# Recognizing a Helical Face of a TPM Domain with a Nanobody

A surface made largely of hydrophobic side chains offers a binder plenty to bury but few directional bonds to fix its position. The site considered here, on a bacterial TPM domain-containing protein, poses this problem. It is a mostly nonpolar helical face, bordered by a strand and loops, with an aspartate near one end.

Target sequence: MRWYKNIYLGDNARKKKSAIIAKAEAHRFQHDIYFIVLSSTEGNLLEMMSAVQLLQPHYRQPYVWEKLFVVGIAKGYDEAVMTMAAVITDTYNATGAFDVAEYLGIRVDA

Starting nanobody sequence: QVQLVESGGGLVQVGGSLRLSCVVSGSIGEIYYVGWYRQAPGKRREMVADIFLGGTKNYAGSVKGRFTISRDNAKKTSYLQMNNVKPEDTGVYYCRLYSRVFYWGQGTQVTVSS

Here is the predicted structure of the unmutated complex.
Amino acid sequence: MRWYKNIYLGDNARKKKSAIIAKAEAHRFQHDIYFIVLSSTEGNLLEMMSAVQLLQPHYRQPYVWEKLFVVGIAKGYDEAVMTMAAVITDTYNATGAFDVAEYLGIRVDA
Amino acid sequence: QVQLVESGGGLVQVGGSLRLSCVVSGSIGEIYYVGWYRQAPGKRREMVADIFLGGTKNYAGSVKGRFTISRDNAKKTSYLQMNNVKPEDTGVYYCRLYSRVFYWGQGTQVTVSS
Repeated sequence: MRWYKNIYLGDNARKKKSAIIAKAEAHRFQHDIYFIVLSSTEGNLLEMMSAVQLLQPHYRQPYVWEKLFVVGIAKGYDEAVMTMAAVITDTYNATGAFDVAEYLGIRVDA
Repeated sequence: QVQLVESGGGLVQVGGSLRLSCVVSGSIGEIYYVGWYRQAPGKRREMVADIFLGGTKNYAGSVKGRFTISRDNAKKTSYLQMNNVKPEDTGVYYCRLYSRVFYWGQGTQVTVSS
């Protein structure tokens, strides 16, 4: 699991950034925590994944886990929506398009 | 003044289809998020489907494969296509938008009968 160096943080998640990251990397249960992740299908598409969803066996496989690129963290679904919207807004305002990976300078391995 | 108006609700038989629409009236900036939520009697309002600017979609597990969300940015309209409806789909359906703040619609009733 990879983390964007200038990661977007919801206001409630900001207070707990280090603990959220540590728990995610330890595959620990976290209630009401959401990650904004670059899609594995195309570098233009963001996905919203809960911390609970990432505990599923599919995501724990090393080759899946290594390709997850997190660009945002939020606590609560509404904060996740706002955080994801902030990533989209910044990308669109800067480039006129929705290629988030290109805007952030992130290479998503295929 | 921004208002969200849902339409297309009504009575539908089990296994049938409905298409809900949400139209924005008033002046609003870029719409980054559209969600459809529902509230069954005695239950909390729950997210059913949502779509972000740029195309990312999410569905509740209970409707995945049966419901499809879409948006027409030029018309500032969102659609929820409901196929193969079940009795548990009965409830009030609300559209929700995020631009600079969240907006709620007033809701449209969907009743699934056998």

Every structure described here, and every gain, loss or lack of change in binding, is a computational estimate rather than a measurement. Residues are numbered sequentially along each chain, without an antibody numbering scheme.

In the starting model, the binder's CDR1 lies against the helix, while CDR2 reaches from the helix to the neighboring strand and loop. CDR3 covers the region around target Asp78 and Met82. Binder Arg96 forms a salt bridge with target Asp78, and binder Asp50 hydrogen-bonds to target Tyr77. Each variant makes one substitution in the working design, the best binder so far, and is compared with it.

## The helical face and its flanking loop

Tyr32→Leu replaces a CDR1 ring that rests on target Ala85 and Thr89. For binding to the target, the substitution is predicted to be highly beneficial. Leucine keeps the contact with Ala85 and gives up Thr89, which suggests that a compact nonpolar group fits against this part of the helix better than a bulky phenol. Leu32 is carried forward.

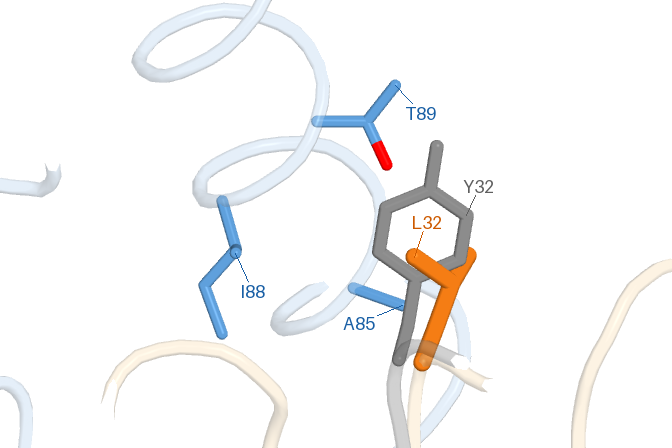
Tyr32→Leu, with the old side chain in gray, the new one in orange, and target Ala85, Ile88 and Thr89 in blue. The close-ups each come from a single predicted structure, whose polar contacts are dashed; the description keeps to bonds found in a majority of the models.

Leu53→Ile alters a CDR2 residue that, in the working design, touches Phe98 in a target loop. With this substitution, the binder is expected to bind less tightly, so Leu53 stays. Isoleucine still meets target Phe98, and the contacts do not explain the loss. Branching next to the backbone may suit this position poorly.

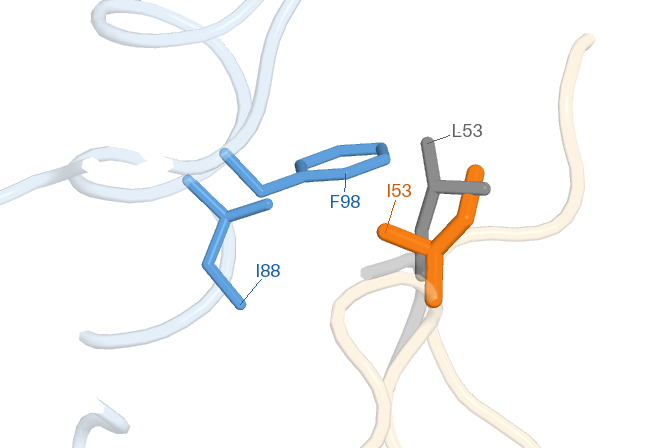
Leu53→Ile beside target Ile88 and Phe98.

Tyr98→Phe removes the hydroxyl from a binder CDR3 ring lying on target Met82 and Ala85. Predicted binding is severely impaired, and the tyrosine is kept. Phenylalanine touches the same residues, so the hydroxyl appears to have a role that these contacts do not reveal.

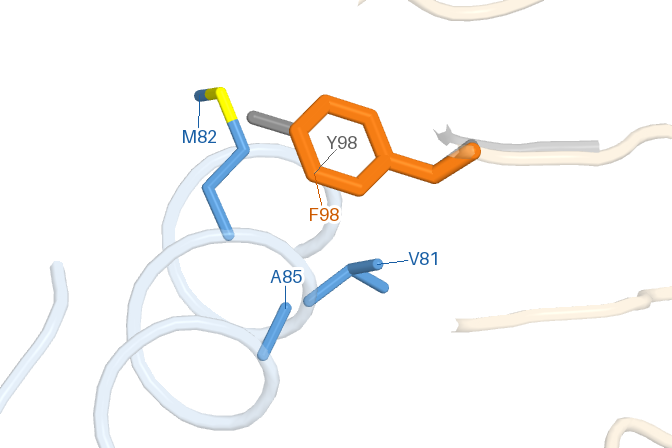
Binder Tyr98→Phe with target Val81, Met82 and Ala85.

Leu53→Met puts a longer, flexible chain at the binder's contact with target Phe98. The modelled effect on binding is neutral, and leucine remains. Methionine reaches target Ile88 and Tyr92 as well as Phe98, but the cost of ordering its side chain may offset the added contact.

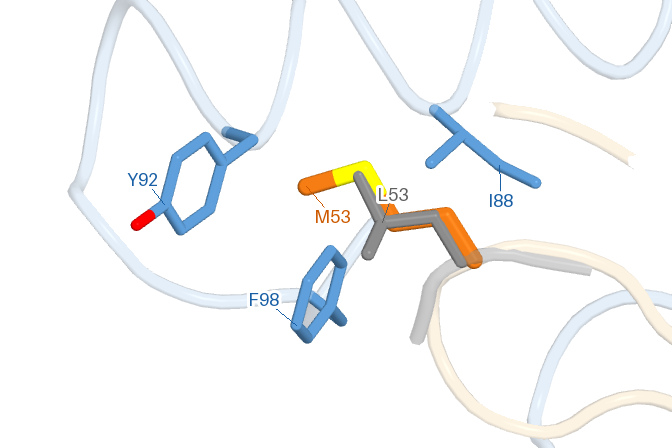
Leu53→Met among target Ile88, Tyr92 and Phe98.

Leu53→Trp exchanges the same leucine, against target Phe98, for a large aromatic group. The binder is expected to bind about as tightly, and the working design is unchanged. Tryptophan also spans target Ile88, Tyr92 and Phe98. The position seems to have room for bulk without rewarding it.

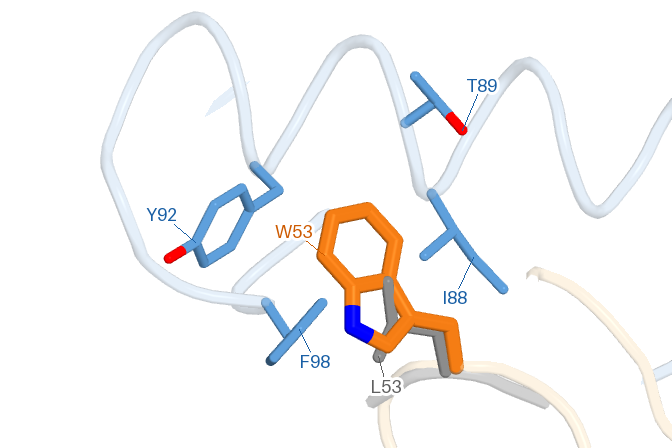
Leu53→Trp with target Ile88, Thr89, Tyr92 and Phe98.

Phe102→Leu replaces a CDR3 ring that covers target Asp78, Val81 and Met82. Computed binding is greatly impaired, so Phe102 is retained. Leucine keeps only the Asp78 contact, and the binder shifts on the target. The ring's reach across Val81 and Met82 probably helps to seat CDR3.

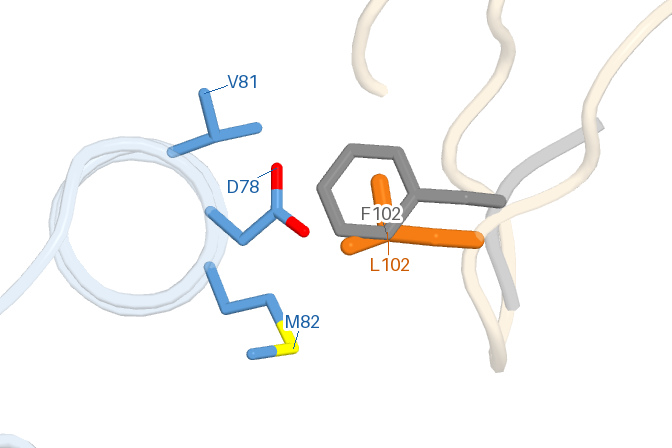
Phe102→Leu beside target Asp78, Val81 and Met82.

Leu53→Gln introduces an amide where the binder's leucine meets target Phe98. The substitution is predicted to be highly detrimental to binding and is not adopted. The variant cannot be placed reliably on the target, so its contacts are unknown. Since the similarly sized methionine is tolerated, polarity is the likely difficulty.

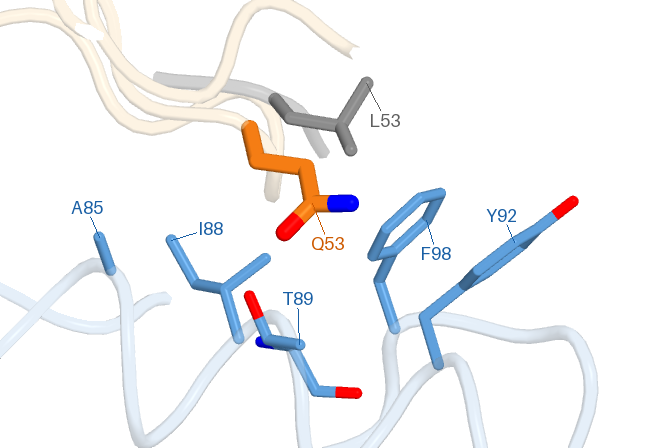
Leu53→Gln laid onto the earlier design's pose, with target Ala85, Ile88, Thr89, Tyr92 and Phe98.

## The two ends of the helix

Glu30→Arg reverses the charge of a CDR1 residue that has no persistent contact with the target. With this substitution, the binder is expected to bind more tightly. Arginine lies against target Tyr92, plausibly because its long chain and flat, cationic guanidinium group pair well with an aromatic ring. Arg30 joins Leu32 in the working design.

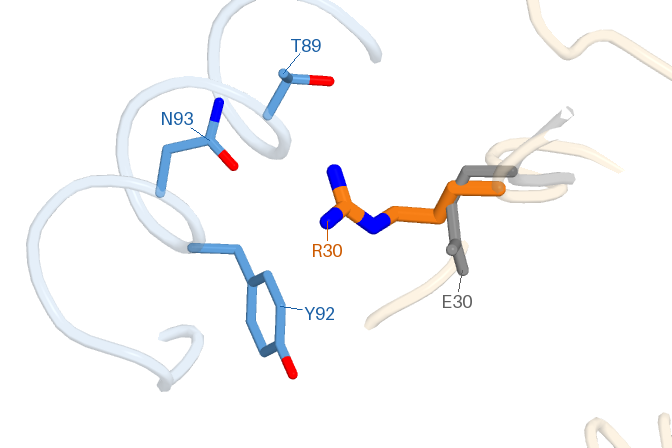
Glu30→Arg near target Thr89, Tyr92 and Asn93.

At the opposite end, Phe102→Asn puts a small polar residue in place of the binder ring on target Asp78, Val81 and Met82. Predicted binding is impaired, and phenylalanine stays. Asparagine only grazes Met82. As with leucine, the likely cost is lost coverage of the helix's nonpolar side chains.

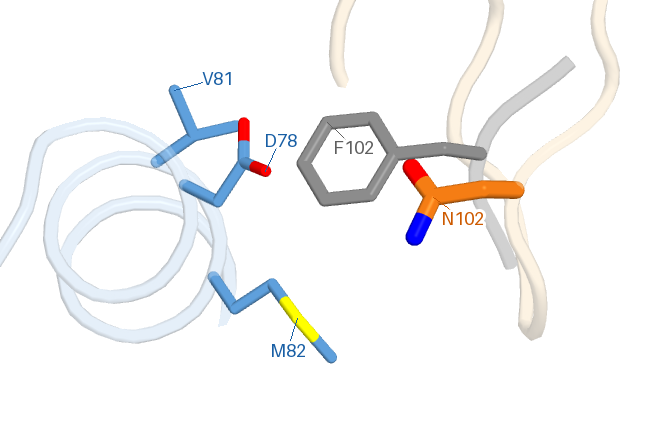
Phe102→Asn with target Asp78, Val81 and Met82.

## The middle of the helix and the adjoining strand

Phe52→Ser removes a CDR2 ring that bridges Met48 on the target's strand and Val81, Met84 and Ile88 on its helix. The computed effect on binding is strongly detrimental, and Phe52 is kept. No dependable bound arrangement emerges. Serine is presumably too small and polar to fill this hydrophobic patch.

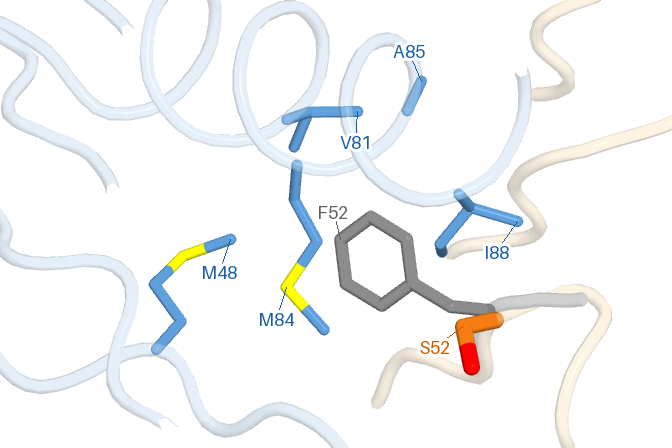
Phe52→Ser laid onto the earlier design's pose, with target Met48, Val81, Met84, Ala85 and Ile88.

Thr56→Phe replaces a CDR2 residue that hydrogen-bonds to the backbone of target Leu46 and touches target Met84. The binder is expected to bind about as tightly, so threonine remains. The ring loses the hydrogen bond but contacts target Leu46, Met84, Ile88 and Phe98. This broader contact may compensate for the bond, or neither may contribute much.

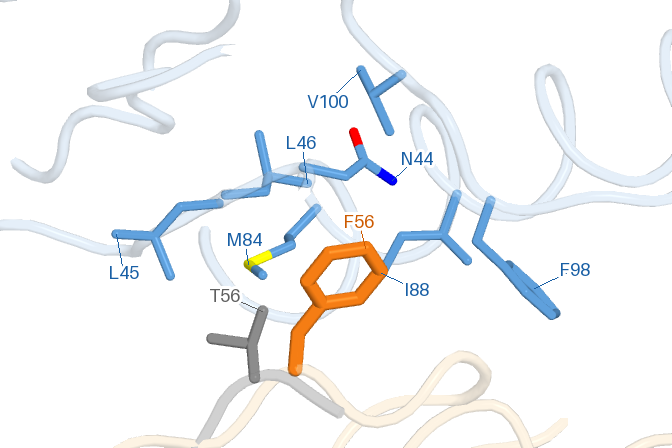
Thr56→Phe amid target residues including Leu46, Met84, Ile88 and Phe98.

Asn58→Arg lengthens a CDR2 side chain that only brushes target Met48 and Tyr77. Modelled binding is impaired, and the variant is set aside. Arginine rests on Met48 and hydrogen-bonds to Tyr77, but its neighbors lose contacts. Binder Met47 leaves target Tyr77, binder Phe52 leaves target Met48, and binder Thr56 loses its bond to the target Leu46 backbone. The new interactions apparently do not repay this disturbance.

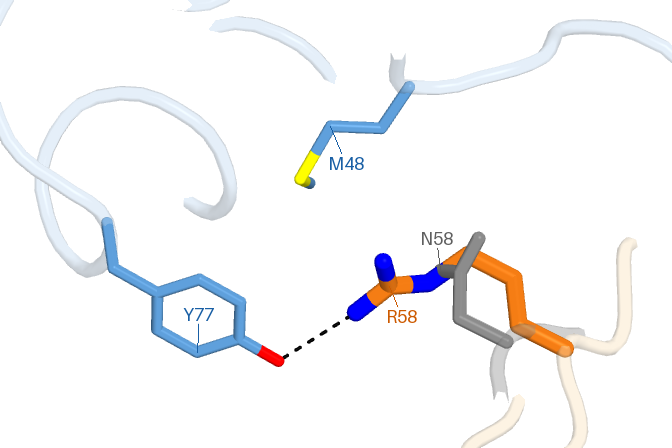
Asn58→Arg beside target Met48 and Tyr77.

Leu32→Arg brings a long, charged side chain to the CDR1 contact with target Ala85. For binding, this is predicted to be highly detrimental, so Leu32 stays. The model gives no trustworthy placement of the binder. Alanine offers nothing to stabilize a buried charge, and the result fits a preference here for a compact nonpolar residue.

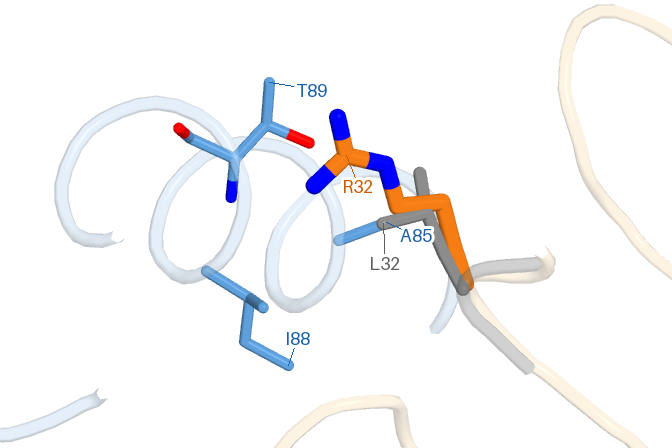
Leu32→Arg laid onto the earlier design's pose, with target Ala85, Ile88 and Thr89.

Asn58→Val substitutes a branched hydrocarbon for the binder amide that lightly touches target Met48 and Tyr77. The binder is expected to bind less tightly, and asparagine is retained. Valine makes no lasting contact with the target. Together with the arginine result, this suggests that asparagine suits the local structure in a way its slight contacts do not show.

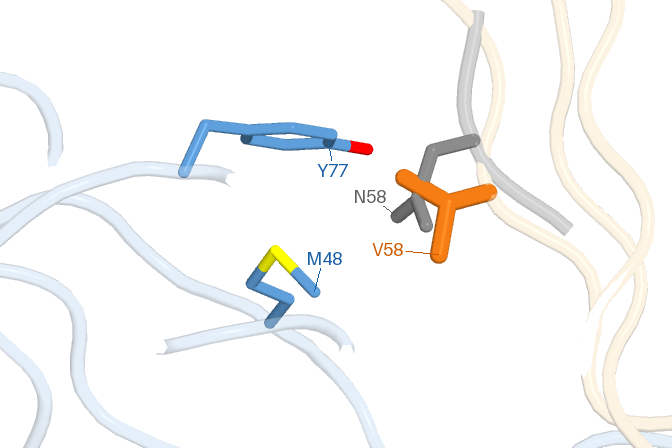
Asn58→Val with target Met48 and Tyr77.

Phe52→Gln places a medium-length polar chain where the binder's ring meets target Met48, Val81, Met84 and Ile88. Predicted binding is severely impaired, and the working design keeps its ring. The geometry of the variant complex is uncertain. Although glutamine reaches farther than serine, its amide is probably a poor partner for these nonpolar residues.

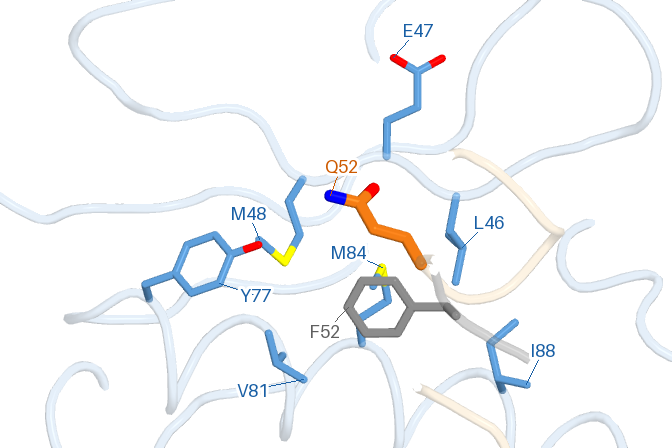
Phe52→Gln among target residues including Met48, Val81, Met84 and Ile88.

## CDR2 between loop, strand and helix

Gly54→Phe adds a large side chain at a binder position in marginal contact with target Phe98. The modelled effect on binding is strongly detrimental, so glycine remains. The new ring does lie against target Ile88 and Phe98, and contacts alone do not account for the loss. CDR2 may need a backbone conformation that glycine adopts more easily.

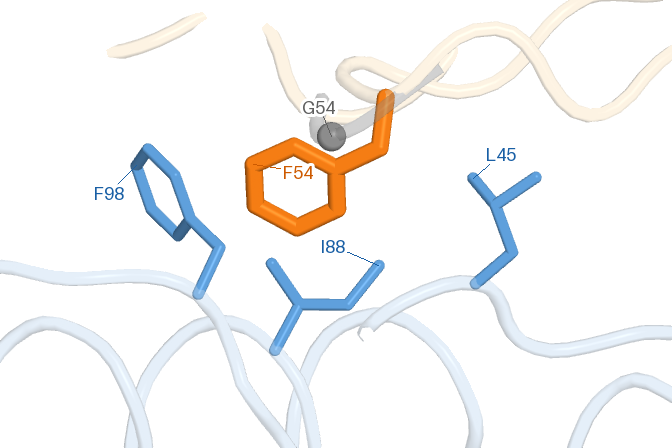
Gly54→Phe near target Leu45, Ile88 and Phe98.

Thr56→Val swaps hydroxyl for methyl in the binder residue that bonds to the target Leu46 backbone and touches target Met84. The binder is expected to bind about as tightly, and Thr56 stays. Valine rests against Leu46 without the hydrogen bond or the Met84 contact. Since phenylalanine is also tolerated, the bond appears dispensable when nonpolar contact takes its place.

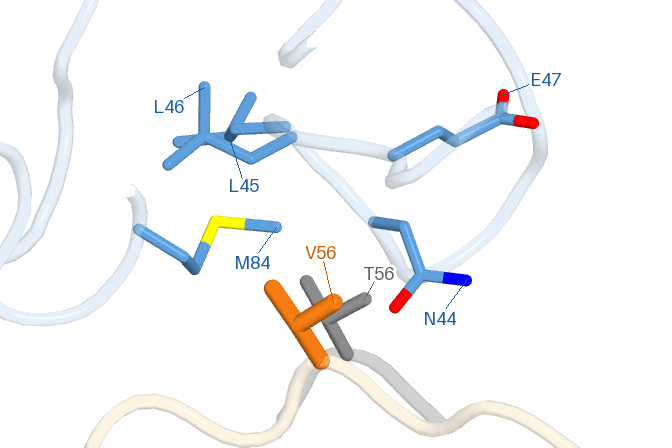
Thr56→Val with target Asn44, Leu45, Leu46, Glu47 and Met84.

Phe52→Leu offers target Met48, Val81, Met84 and Ile88 an aliphatic side chain in place of the binder's ring. Computed binding is greatly impaired, and phenylalanine is kept. The prediction does not settle on a credible complex. With serine and glutamine also disfavored, the patch seems to require the ring's size and flat shape as well as its hydrophobicity.

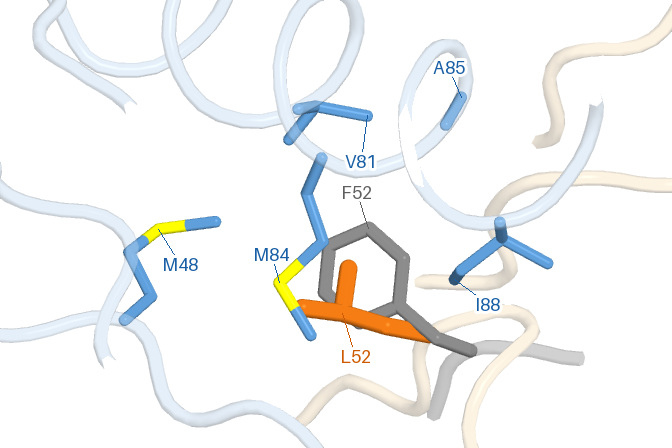
Phe52→Leu laid onto the earlier design's pose, with target Met48, Val81, Met84, Ala85 and Ile88.

## The interface as a whole

The best design carries Glu30→Arg/Tyr32→Leu. It is predicted to bind far more tightly than the starting nanobody, and its interface is modelled with confidence.

Final nanobody sequence: QVQLVESGGGLVQVGGSLRLSCVVSGSIGRILYVGWYRQAPGKRREMVADIFLGGTKNYAGSVKGRFTISRDNAKKTSYLQMNNVKPEDTGVYYCRLYSRVFYWGQGTQVTVSS

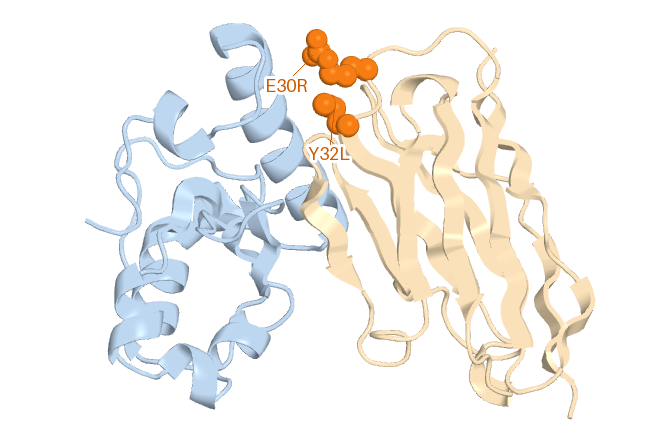
The final complex, with the target in pale blue, the binder in pale orange, and the side chains from Glu30→Arg/Tyr32→Leu as orange spheres.

The predictions favor a binder whose interface is carried by aromatic side chains: Phe52 against target Met48, Val81, Met84 and Ile88, Phe102 across target Asp78, Val81 and Met82, and Tyr98, with its hydroxyl, on target Met82 and Ala85. In CDR1, they favor compact, nonpolar Leu32 over target Ala85 and Arg30 against target Tyr92. The polar links from binder Asp50 and Arg96 persist in the final model, although no variant tests their contribution.

There is more latitude at binder position 53, which accepts leucine, methionine or tryptophan, and at position 56, which accepts threonine, valine or phenylalanine. The predictions argue against shrinking the binder's rings at 52 and 102, placing arginine at 32, using glutamine or isoleucine at 53, adding bulk at Gly54, or exchanging Asn58 for arginine or valine. On this surface, a side chain that touches more of the target does not necessarily improve predicted binding, and its shape and polarity appear to matter more.